# Side-chain replacements in an antibody Fv against a Desulfonatronum structural protein

The starting design is an antibody Fv, a pair of heavy and light variable domains, set against a largely helical site on its target. That target is a structural protein from Desulfonatronum sp. SC1, possibly a single domain of it.

Target sequence: MHQNNTDGIFEQFSTFEYGLRAMIKQVKTDIDKGHNSIAKLISKYAPSKENTTENYIKYVAAQTGIDRNAGLVSTKTALRNLIKAMVRFENGQNYPVSDKQFEEAYKLL

Starting design: VH: EVQLQQSGPELVKPGASVKMSCKASGYTSAFDFMHWNKQSHGKSLEWIGYIYLVDEGAGYNHKFKGKATLTVDKSSSTAYMDVRTLTSEDSAVYYCGRRGLFVIEYWGQGTTLTVSS VL: DVLMTQTPLSLPVSLGDQASISCRSSQTLLDVDGNYFLEWYLQKPGQSPKLLIYKASSRASGVPDRFSGSGSGTDFTLKISRVEAEDLGVYYCFQAFFLPLTFGGGTKLEIK

Modelled complex:
Amino acid sequence: MHQNNTDGIFEQFSTFEYGLRAMIKQVKTDIDKGHNSIAKLISKYAPSKENTTENYIKYVAAQTGIDRNAGLVSTKTALRNLIKAMVRFENGQNYPVSDKQFEEAYKLL
Amino acid sequence: EVQLQQSGPELVKPGASVKMSCKASGYTSAFDFMHWNKQSHGKSLEWIGYIYLVDEGAGYNHKFKGKATLTVDKSSSTAYMDVRTLTSEDSAVYYCGRRGLFVIEYWGQGTTLTVSS
Amino acid sequence: DVLMTQTPLSLPVSLGDQASISCRSSQTLLDVDGNYFLEWYLQKPGQSPKLLIYKASSRASGVPDRFSGSGSGTDFTLKISRVEAEDLGVYYCFQAFFLPLTFGGGTKLEIK
């Protein structure tokens, strides 16, 4: 998000648009910095506790079809598939991110 | 399952500050927002602001900018709201709410703040 | 700020009645996918709000099918096909599209 910090004025971006864009940016940055497998990436975002991290890794691997230790490159397609799986795990199956929503957030990176 | 436990009721004098807490138990995500809402007695809910856990960035309703400050302690899964320069207009129930990208699914039980001389 | 106007303020009903609650936004809440970022919450006496409907028409998990949401443009409606005692309380619409996020004024559903 390009935050314009002026007194008493909010930007007109929805929390959804801001949140999705910031998530894509964070995931891309972390892959580029060396958290470049599903196992490494998810372990950063979901601290290991009571098998939650393991369940998350398994879920994203299953949804993307990518082995949990396979090297990731932060291509647009990889980010789309990862983000959609991650959001589905965190928010449930009733809250999908559409390709259009991803595209709009990705344009703003 | 996520549960949000808010700190207990506060009775304070005008001009003081109060810091209330909202502790999450269960799974929490780096990509969740913690939202705060105010409800004065007999009135509707009013959105105060959010804090995005991934970058700890906060955004505020302009009506509450300078009045409320949102912070988070990730290690204890606890969000905080500091309300300063209290007046009787600040008397309300304050709710925290966990929001992913889409909706506020989990709400705390509320913290009642009474500002009285 | 997006103004959310709810009507009626109070809606007295008998159990088993159909109830209809309106919410109007001062701006469209439509995203690029044609989804409206309009939510309905129920606050029962002495309780926190609970999500009923999101995206104007989708029921949250565990919400009975007697609840339905609809609307387009700036006009939205929550309907309860057969009111039960557990449905009593204050209903709020809420827009999550523009900052600041804003609630409607509430509609109290009560026994006449």

Every structure and every verdict on binding here comes from computation, and none from measurement. Residues are numbered sequentially along each chain, without an antibody numbering scheme. Binder residues are labelled heavy or light.

In CDR-H1, heavy Phe31 lies against target Met23, Gln26, Tyr45 and Met86. CDR-H2 meets the target around Tyr18, Ala22 and Gln26. From CDR-H3, heavy Leu101 and Phe102 share target Phe16, while heavy Phe102 and Val103 rest on target Tyr95. CDR-L1 reaches the target stretch from Ser98 to Glu104, and CDR-L3 lies near target Phe10, Gln12 and Thr15.

Each step is compared with the parent, meaning the best design up to that point.

## Step 1: heavy S29H

Heavy S29H, in CDR-H1, is predicted to boost binding. The original serine forms a hydrogen bond with target Glu90. Histidine bonds to the backbone of that glutamate and also packs against the residue. An imidazole ring offers both a polar group and a flat surface, so the gain plausibly comes from adding packing while retaining a hydrogen bond. This variant becomes the parent.

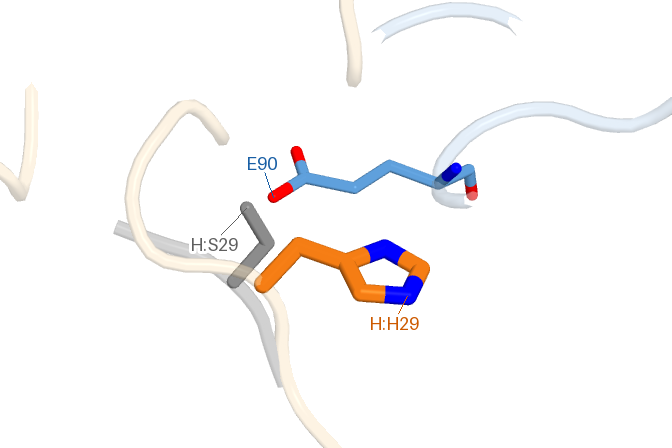
Heavy S29H beside target Glu90, with the old side chain in gray, the new one in orange and the target in blue. Dashes in these pictures mark polar contacts in a single prediction; a bond that most other predictions lack is treated as absent in the text.

## Step 2: heavy A30L

At the next position along the loop, heavy A30L comes out behind in the prediction. Alanine and leucine both rest on target Tyr45, so the larger side chain finds no new partner. Meanwhile, heavy His29 loses its hydrogen bond to the backbone of target Glu90. The extra bulk may nudge the loop enough to disturb its neighbour, and alanine stays.

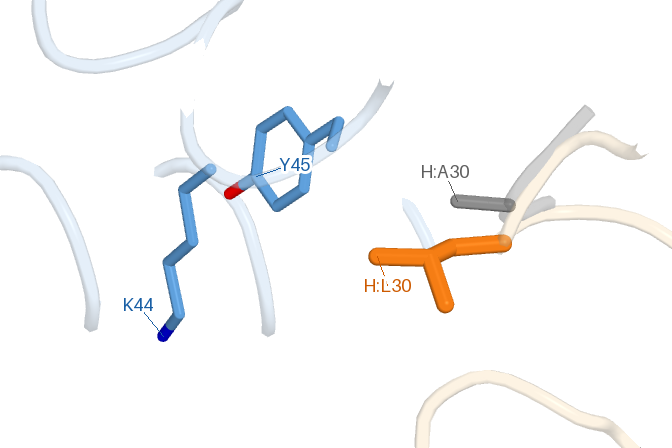
Heavy A30L with target Lys44 and Tyr45.

## Step 3: heavy L101A

Heavy L101A, in CDR-H3, underperforms in silico. Leucine fits among target Phe16, Gly19, Leu20 and Val87, a nonpolar patch where the glycine's lack of a side chain leaves room for a visitor. Alanine reaches only Phe16. Heavy Phe31 also loses a contact with target Val27 that it makes in the parent. Shortening the side chain probably leaves the patch underfilled, and the parent keeps leucine.

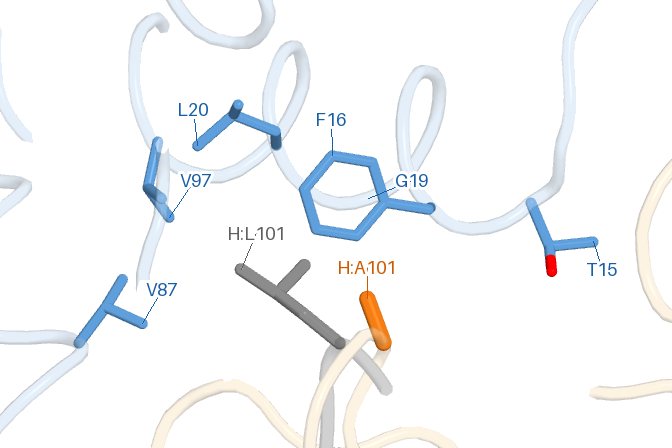
Heavy L101A among target Thr15, Phe16, Gly19, Leu20, Val87 and Val97.

## Step 4: heavy G26E

Heavy G26E is predicted to diminish binding sharply. This CDR-H1 glycine only grazes target Lys49. A glutamate might pair with a nearby lysine, but here it makes no lasting contact with the target. The Fv shifts, separating heavy Tyr27 from target Thr52, heavy Phe31 from target Gln26, and heavy Phe33 from target Tyr18.

Glycine can adopt backbone angles that other residues find costly, so the loop may depend on it for its shape. The replacement is dropped.

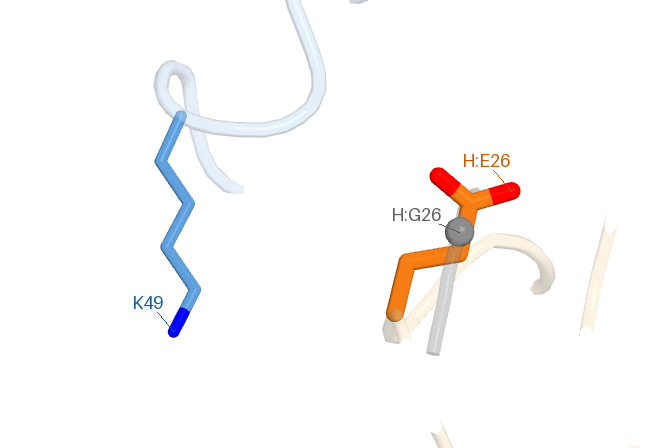
Heavy G26E near target Lys49.

## Step 5: heavy F31Y

With heavy F31Y, the design falls far behind in the prediction. Tyrosine touches the same target residues as phenylalanine: Met23, Gln26, Val27, Tyr45 and Met86. The contacts therefore do not explain the loss. One possibility is that the added hydroxyl crowds this mostly nonpolar pocket or is buried without a good partner. Phenylalanine is retained.

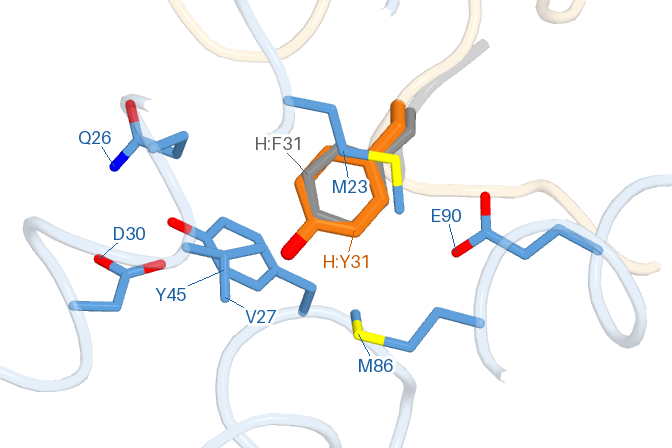
Heavy F31Y with target Met23, Gln26, Val27, Asp30, Tyr45, Met86 and Glu90.

## Step 6: heavy F33D

Heavy F33D, also in CDR-H1, underperforms badly in silico. The parent's phenylalanine lies against target Tyr18 and Gly19, whereas the aspartate variant yields no reliable arrangement of the complex. Its contacts cannot be interpreted. Exchanging a broad ring for a short, charged group may remove support for the surrounding loops or put a charge where water cannot easily reach it. The parent stands.

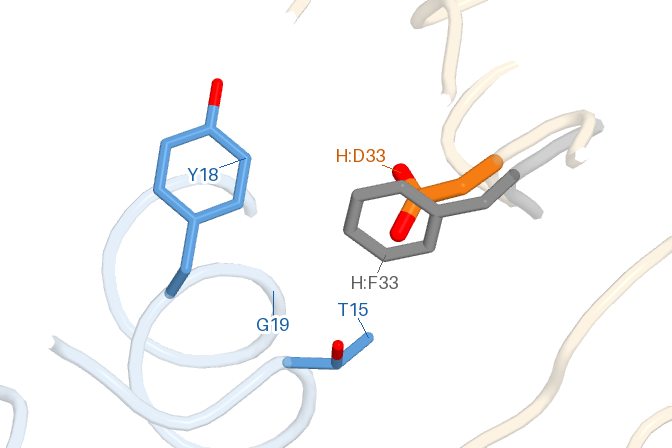
Heavy F33D, with the variant laid onto the parent's pose, beside target Thr15, Tyr18 and Gly19.

## Step 7: heavy L101R

A steep drop in binding is predicted for heavy L101R. Leucine's packing against target Phe16, Gly19, Leu20 and Val87 gives way to a complex that cannot be placed with confidence. Arginine is longer and ends in a charged group that needs water or polar partners, which this patch seems poorly equipped to supply. Taken with alanine, the result suggests that both size and nonpolar character matter. Leucine remains.

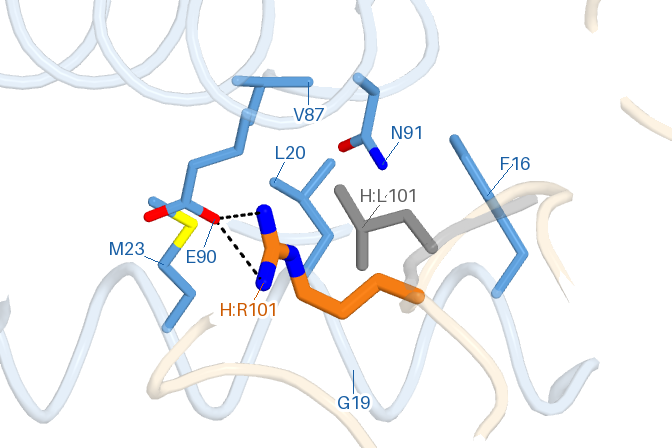
Heavy L101R among target Phe16, Gly19, Leu20, Met23, Val87, Glu90 and Asn91.

## Step 8: heavy F33Y

Heavy F33Y outperforms the parent in silico. Where phenylalanine packs against target Tyr18 and Gly19, tyrosine only brushes target Gly19 and Ala22. The Fv settles into a shifted position, in which heavy Tyr50 leaves target Tyr18 and the backbone of light Ala96 gains a hydrogen bond to target Thr15.

The benefit thus appears to be indirect, arising from how the whole Fv sits. Set beside the aspartate result, it suggests that this position suits an aromatic ring even when that ring has little contact with the target. The new parent carries heavy S29H/F33Y.

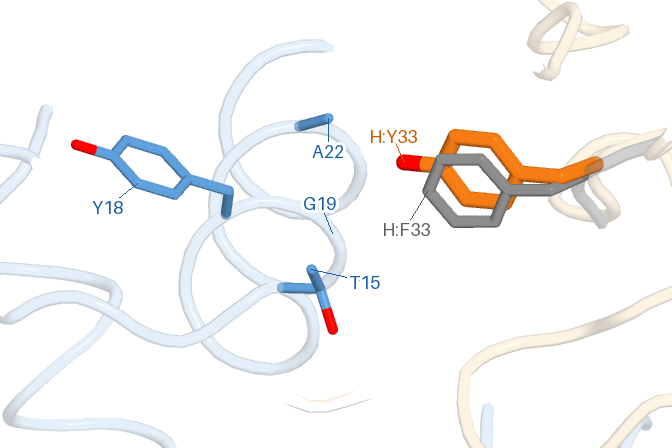
Heavy F33Y with target Thr15, Tyr18, Gly19 and Ala22.

## Step 9: light F37V

Light F37V, in CDR-L1, comes out about level in the prediction. Phenylalanine leans on target Phe16, while the smaller valine has no steady partner on the target. The hydrogen bond from light Asp31 to target Gln101 also disappears. These losses cost surprisingly little, perhaps in part because CDR-H3 also covers target Phe16. With no clear gain, the replacement is not carried forward.

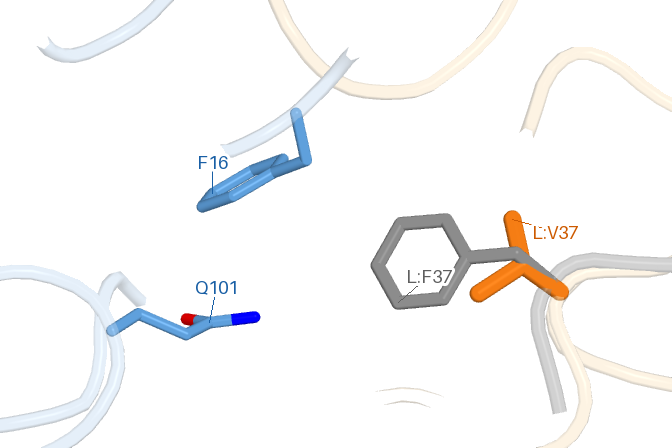
Light F37V with target Phe16 and Gln101.

## Step 10: heavy F31W

Heavy F31W is predicted to diminish binding greatly. Phenylalanine sits among target Met23, Gln26, Val27, Tyr45 and Met86, but with tryptophan no dependable pose emerges. The fused rings may be too large for this pocket. That reading agrees with the tyrosine result, where a much smaller addition is also costly. The parent is unchanged.

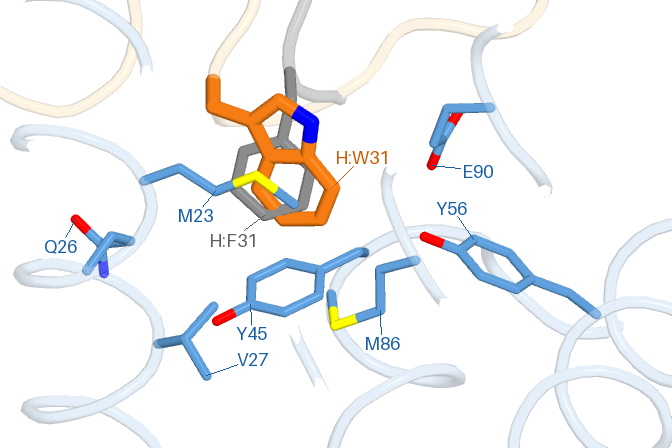
Heavy F31W with target Met23, Gln26, Val27, Tyr45, Tyr56, Met86 and Glu90.

## Step 11: light F98Y

In CDR-L3, light F98Y leaves predicted binding essentially unchanged. In the current parent, phenylalanine merely skims target Glu11, Gln12, Phe13 and Thr15. Tyrosine is just as loosely placed, near target Gln12, Phe13, Ser14 and Thr15. The hydroxyl probably remains exposed to water, where it neither helps nor hinders, and phenylalanine is kept.

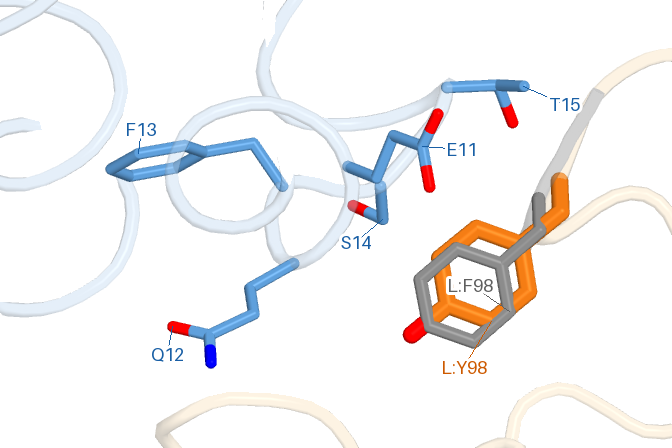
Light F98Y alongside target Glu11, Gln12, Phe13, Ser14 and Thr15.

## Step 12: heavy L101H

Heavy L101H comes out far behind the parent in the prediction. Histidine keeps leucine's contacts with target Phe16 and Val87 but loses those with Gly19 and Leu20. Next door, heavy Phe102 comes away from target Val87 and Asn91. Heavy Tyr33 gains packing on target Gly19, evidently without making up the difference.

A flat, polar ring seems a poor substitute for a branched hydrocarbon in this patch. Leucine again stays.

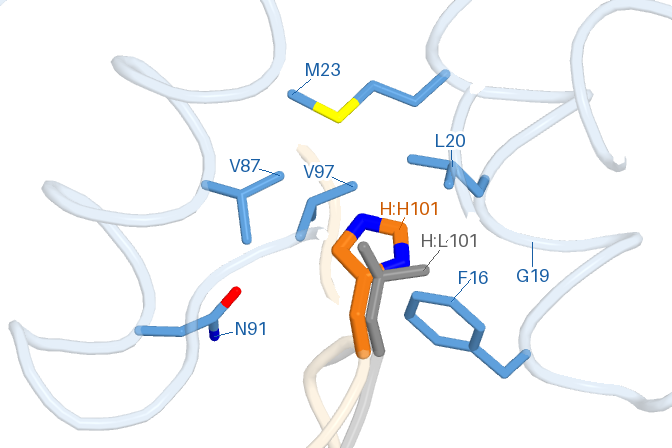
Heavy L101H among target Phe16, Gly19, Leu20, Met23, Val87, Asn91 and Val97.

## Step 13: light D33K

Light D33K underperforms by a wide margin in silico. This CDR-L1 aspartate forms a hydrogen bond with target Ser98 and packs against target Gln101. With lysine, the placement of the Fv becomes uncertain. Lysine is longer, cannot accept a hydrogen bond through its charged tip, and brings positive charge toward target Lys100. Any of these could contribute, and the aspartate is retained.

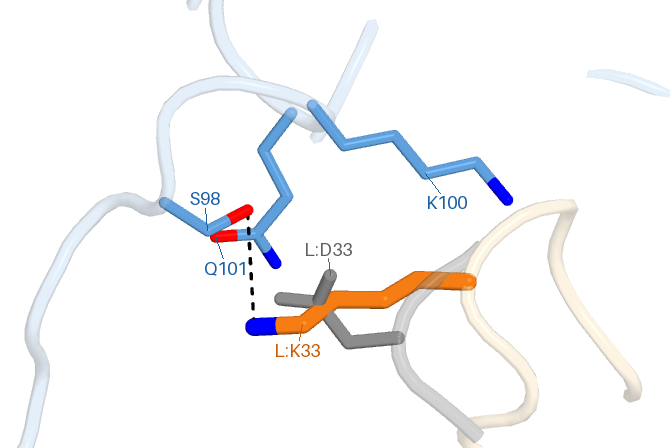
Light D33K with target Ser98, Lys100 and Gln101.

## Step 14: heavy F31M

For heavy F31M, the prediction is a severe loss of binding. Phenylalanine's seat among target Met23, Gln26, Val27, Tyr45 and Met86 is replaced by a pose too uncertain to read. Methionine is nonpolar, but it is flexible and lacks a flat aromatic face. Together with tyrosine and tryptophan, it points to a pocket that selects for shape as well as hydrophobicity. Phenylalanine keeps its place.

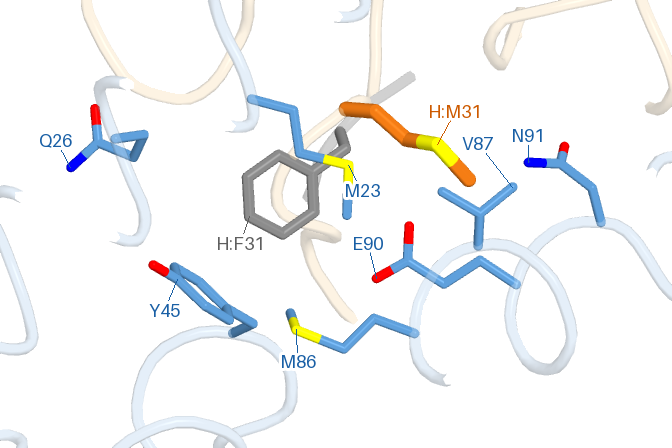
Heavy F31M with target Met23, Gln26, Tyr45, Met86, Val87, Glu90 and Asn91.

## Step 15: light D31T

Light D31T, in CDR-L1, lands far behind in the prediction. Aspartate forms a hydrogen bond with target Gln101, whereas threonine holds no stable contact with the target. Light Val32 also loses its packing on that glutamine.

The hydrogen bond alone is unlikely to explain the drop, since it also vanishes with light F37V at little cost. The aspartate may additionally help shape the loop, or its charge may suit the surroundings of target Lys100. The replacement is set aside.

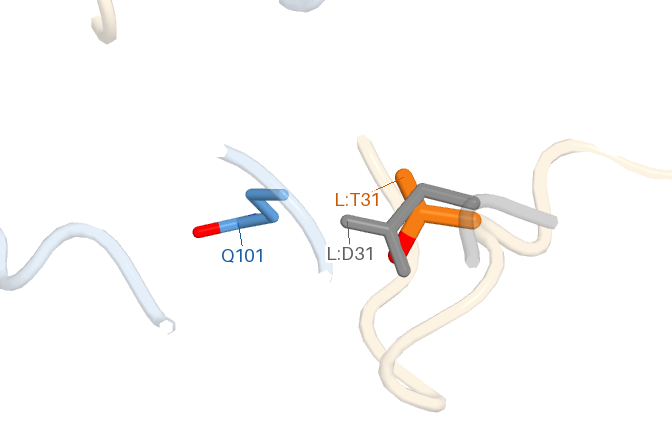
Light D31T beside target Gln101.

## The resulting design

The best design overall carries heavy S29H/F33Y and an unchanged light chain. It far outperforms the starting design in silico, although the modelled interface is only moderately confident.

Final design: VH: EVQLQQSGPELVKPGASVKMSCKASGYTHAFDYMHWNKQSHGKSLEWIGYIYLVDEGAGYNHKFKGKATLTVDKSSSTAYMDVRTLTSEDSAVYYCGRRGLFVIEYWGQGTTLTVSS VL: DVLMTQTPLSLPVSLGDQASISCRSSQTLLDVDGNYFLEWYLQKPGQSPKLLIYKASSRASGVPDRFSGSGSGTDFTLKISRVEAEDLGVYYCFQAFFLPLTFGGGTKLEIK

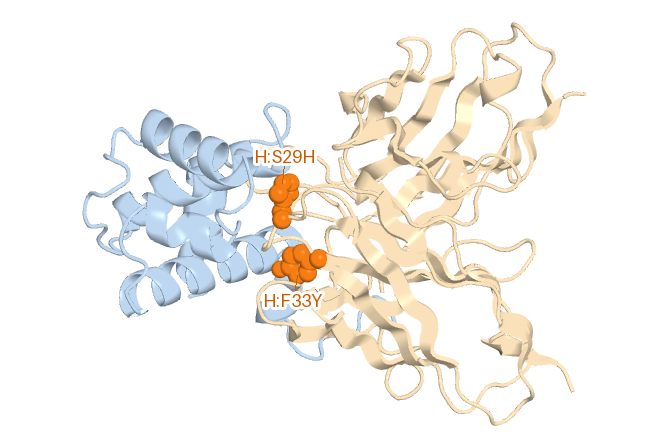
The whole final complex, with the target in pale blue, the binder in pale orange and the side chains that differ from the start as orange spheres.

## What this target wants from a binder

The predictions favor closely fitted nonpolar side chains at the heart of the interface. Heavy position 31 prefers phenylalanine, against target Met23, Gln26, Val27, Tyr45 and Met86. Heavy position 101 prefers leucine, against target Phe16, Gly19, Leu20 and Val87. Heavy Phe102 and Val103 extend this packing to target Tyr95, though neither is tested by replacement.

Elsewhere in CDR-H1, the favored residues are glycine at heavy 26, histidine at heavy 29 to meet target Glu90, a small alanine at heavy 30, and tyrosine at heavy 33. The tyrosine comes with a pose in which the CDR-L3 backbone bonds to target Thr15. On the light chain, aspartates at 31 and 33 suit the polar region around target Ser98 and Gln101. Light 37 and 98 tolerate the replacements tried, without benefiting from them.

The predictions argue against enlarging the ring at heavy 31 or exchanging it for a flexible chain, and against small, polar or charged residues at heavy 101. They also disfavor acidic residues at heavy 26 and 33, extra bulk at heavy 30, threonine at light 31 and charge reversal at light 33.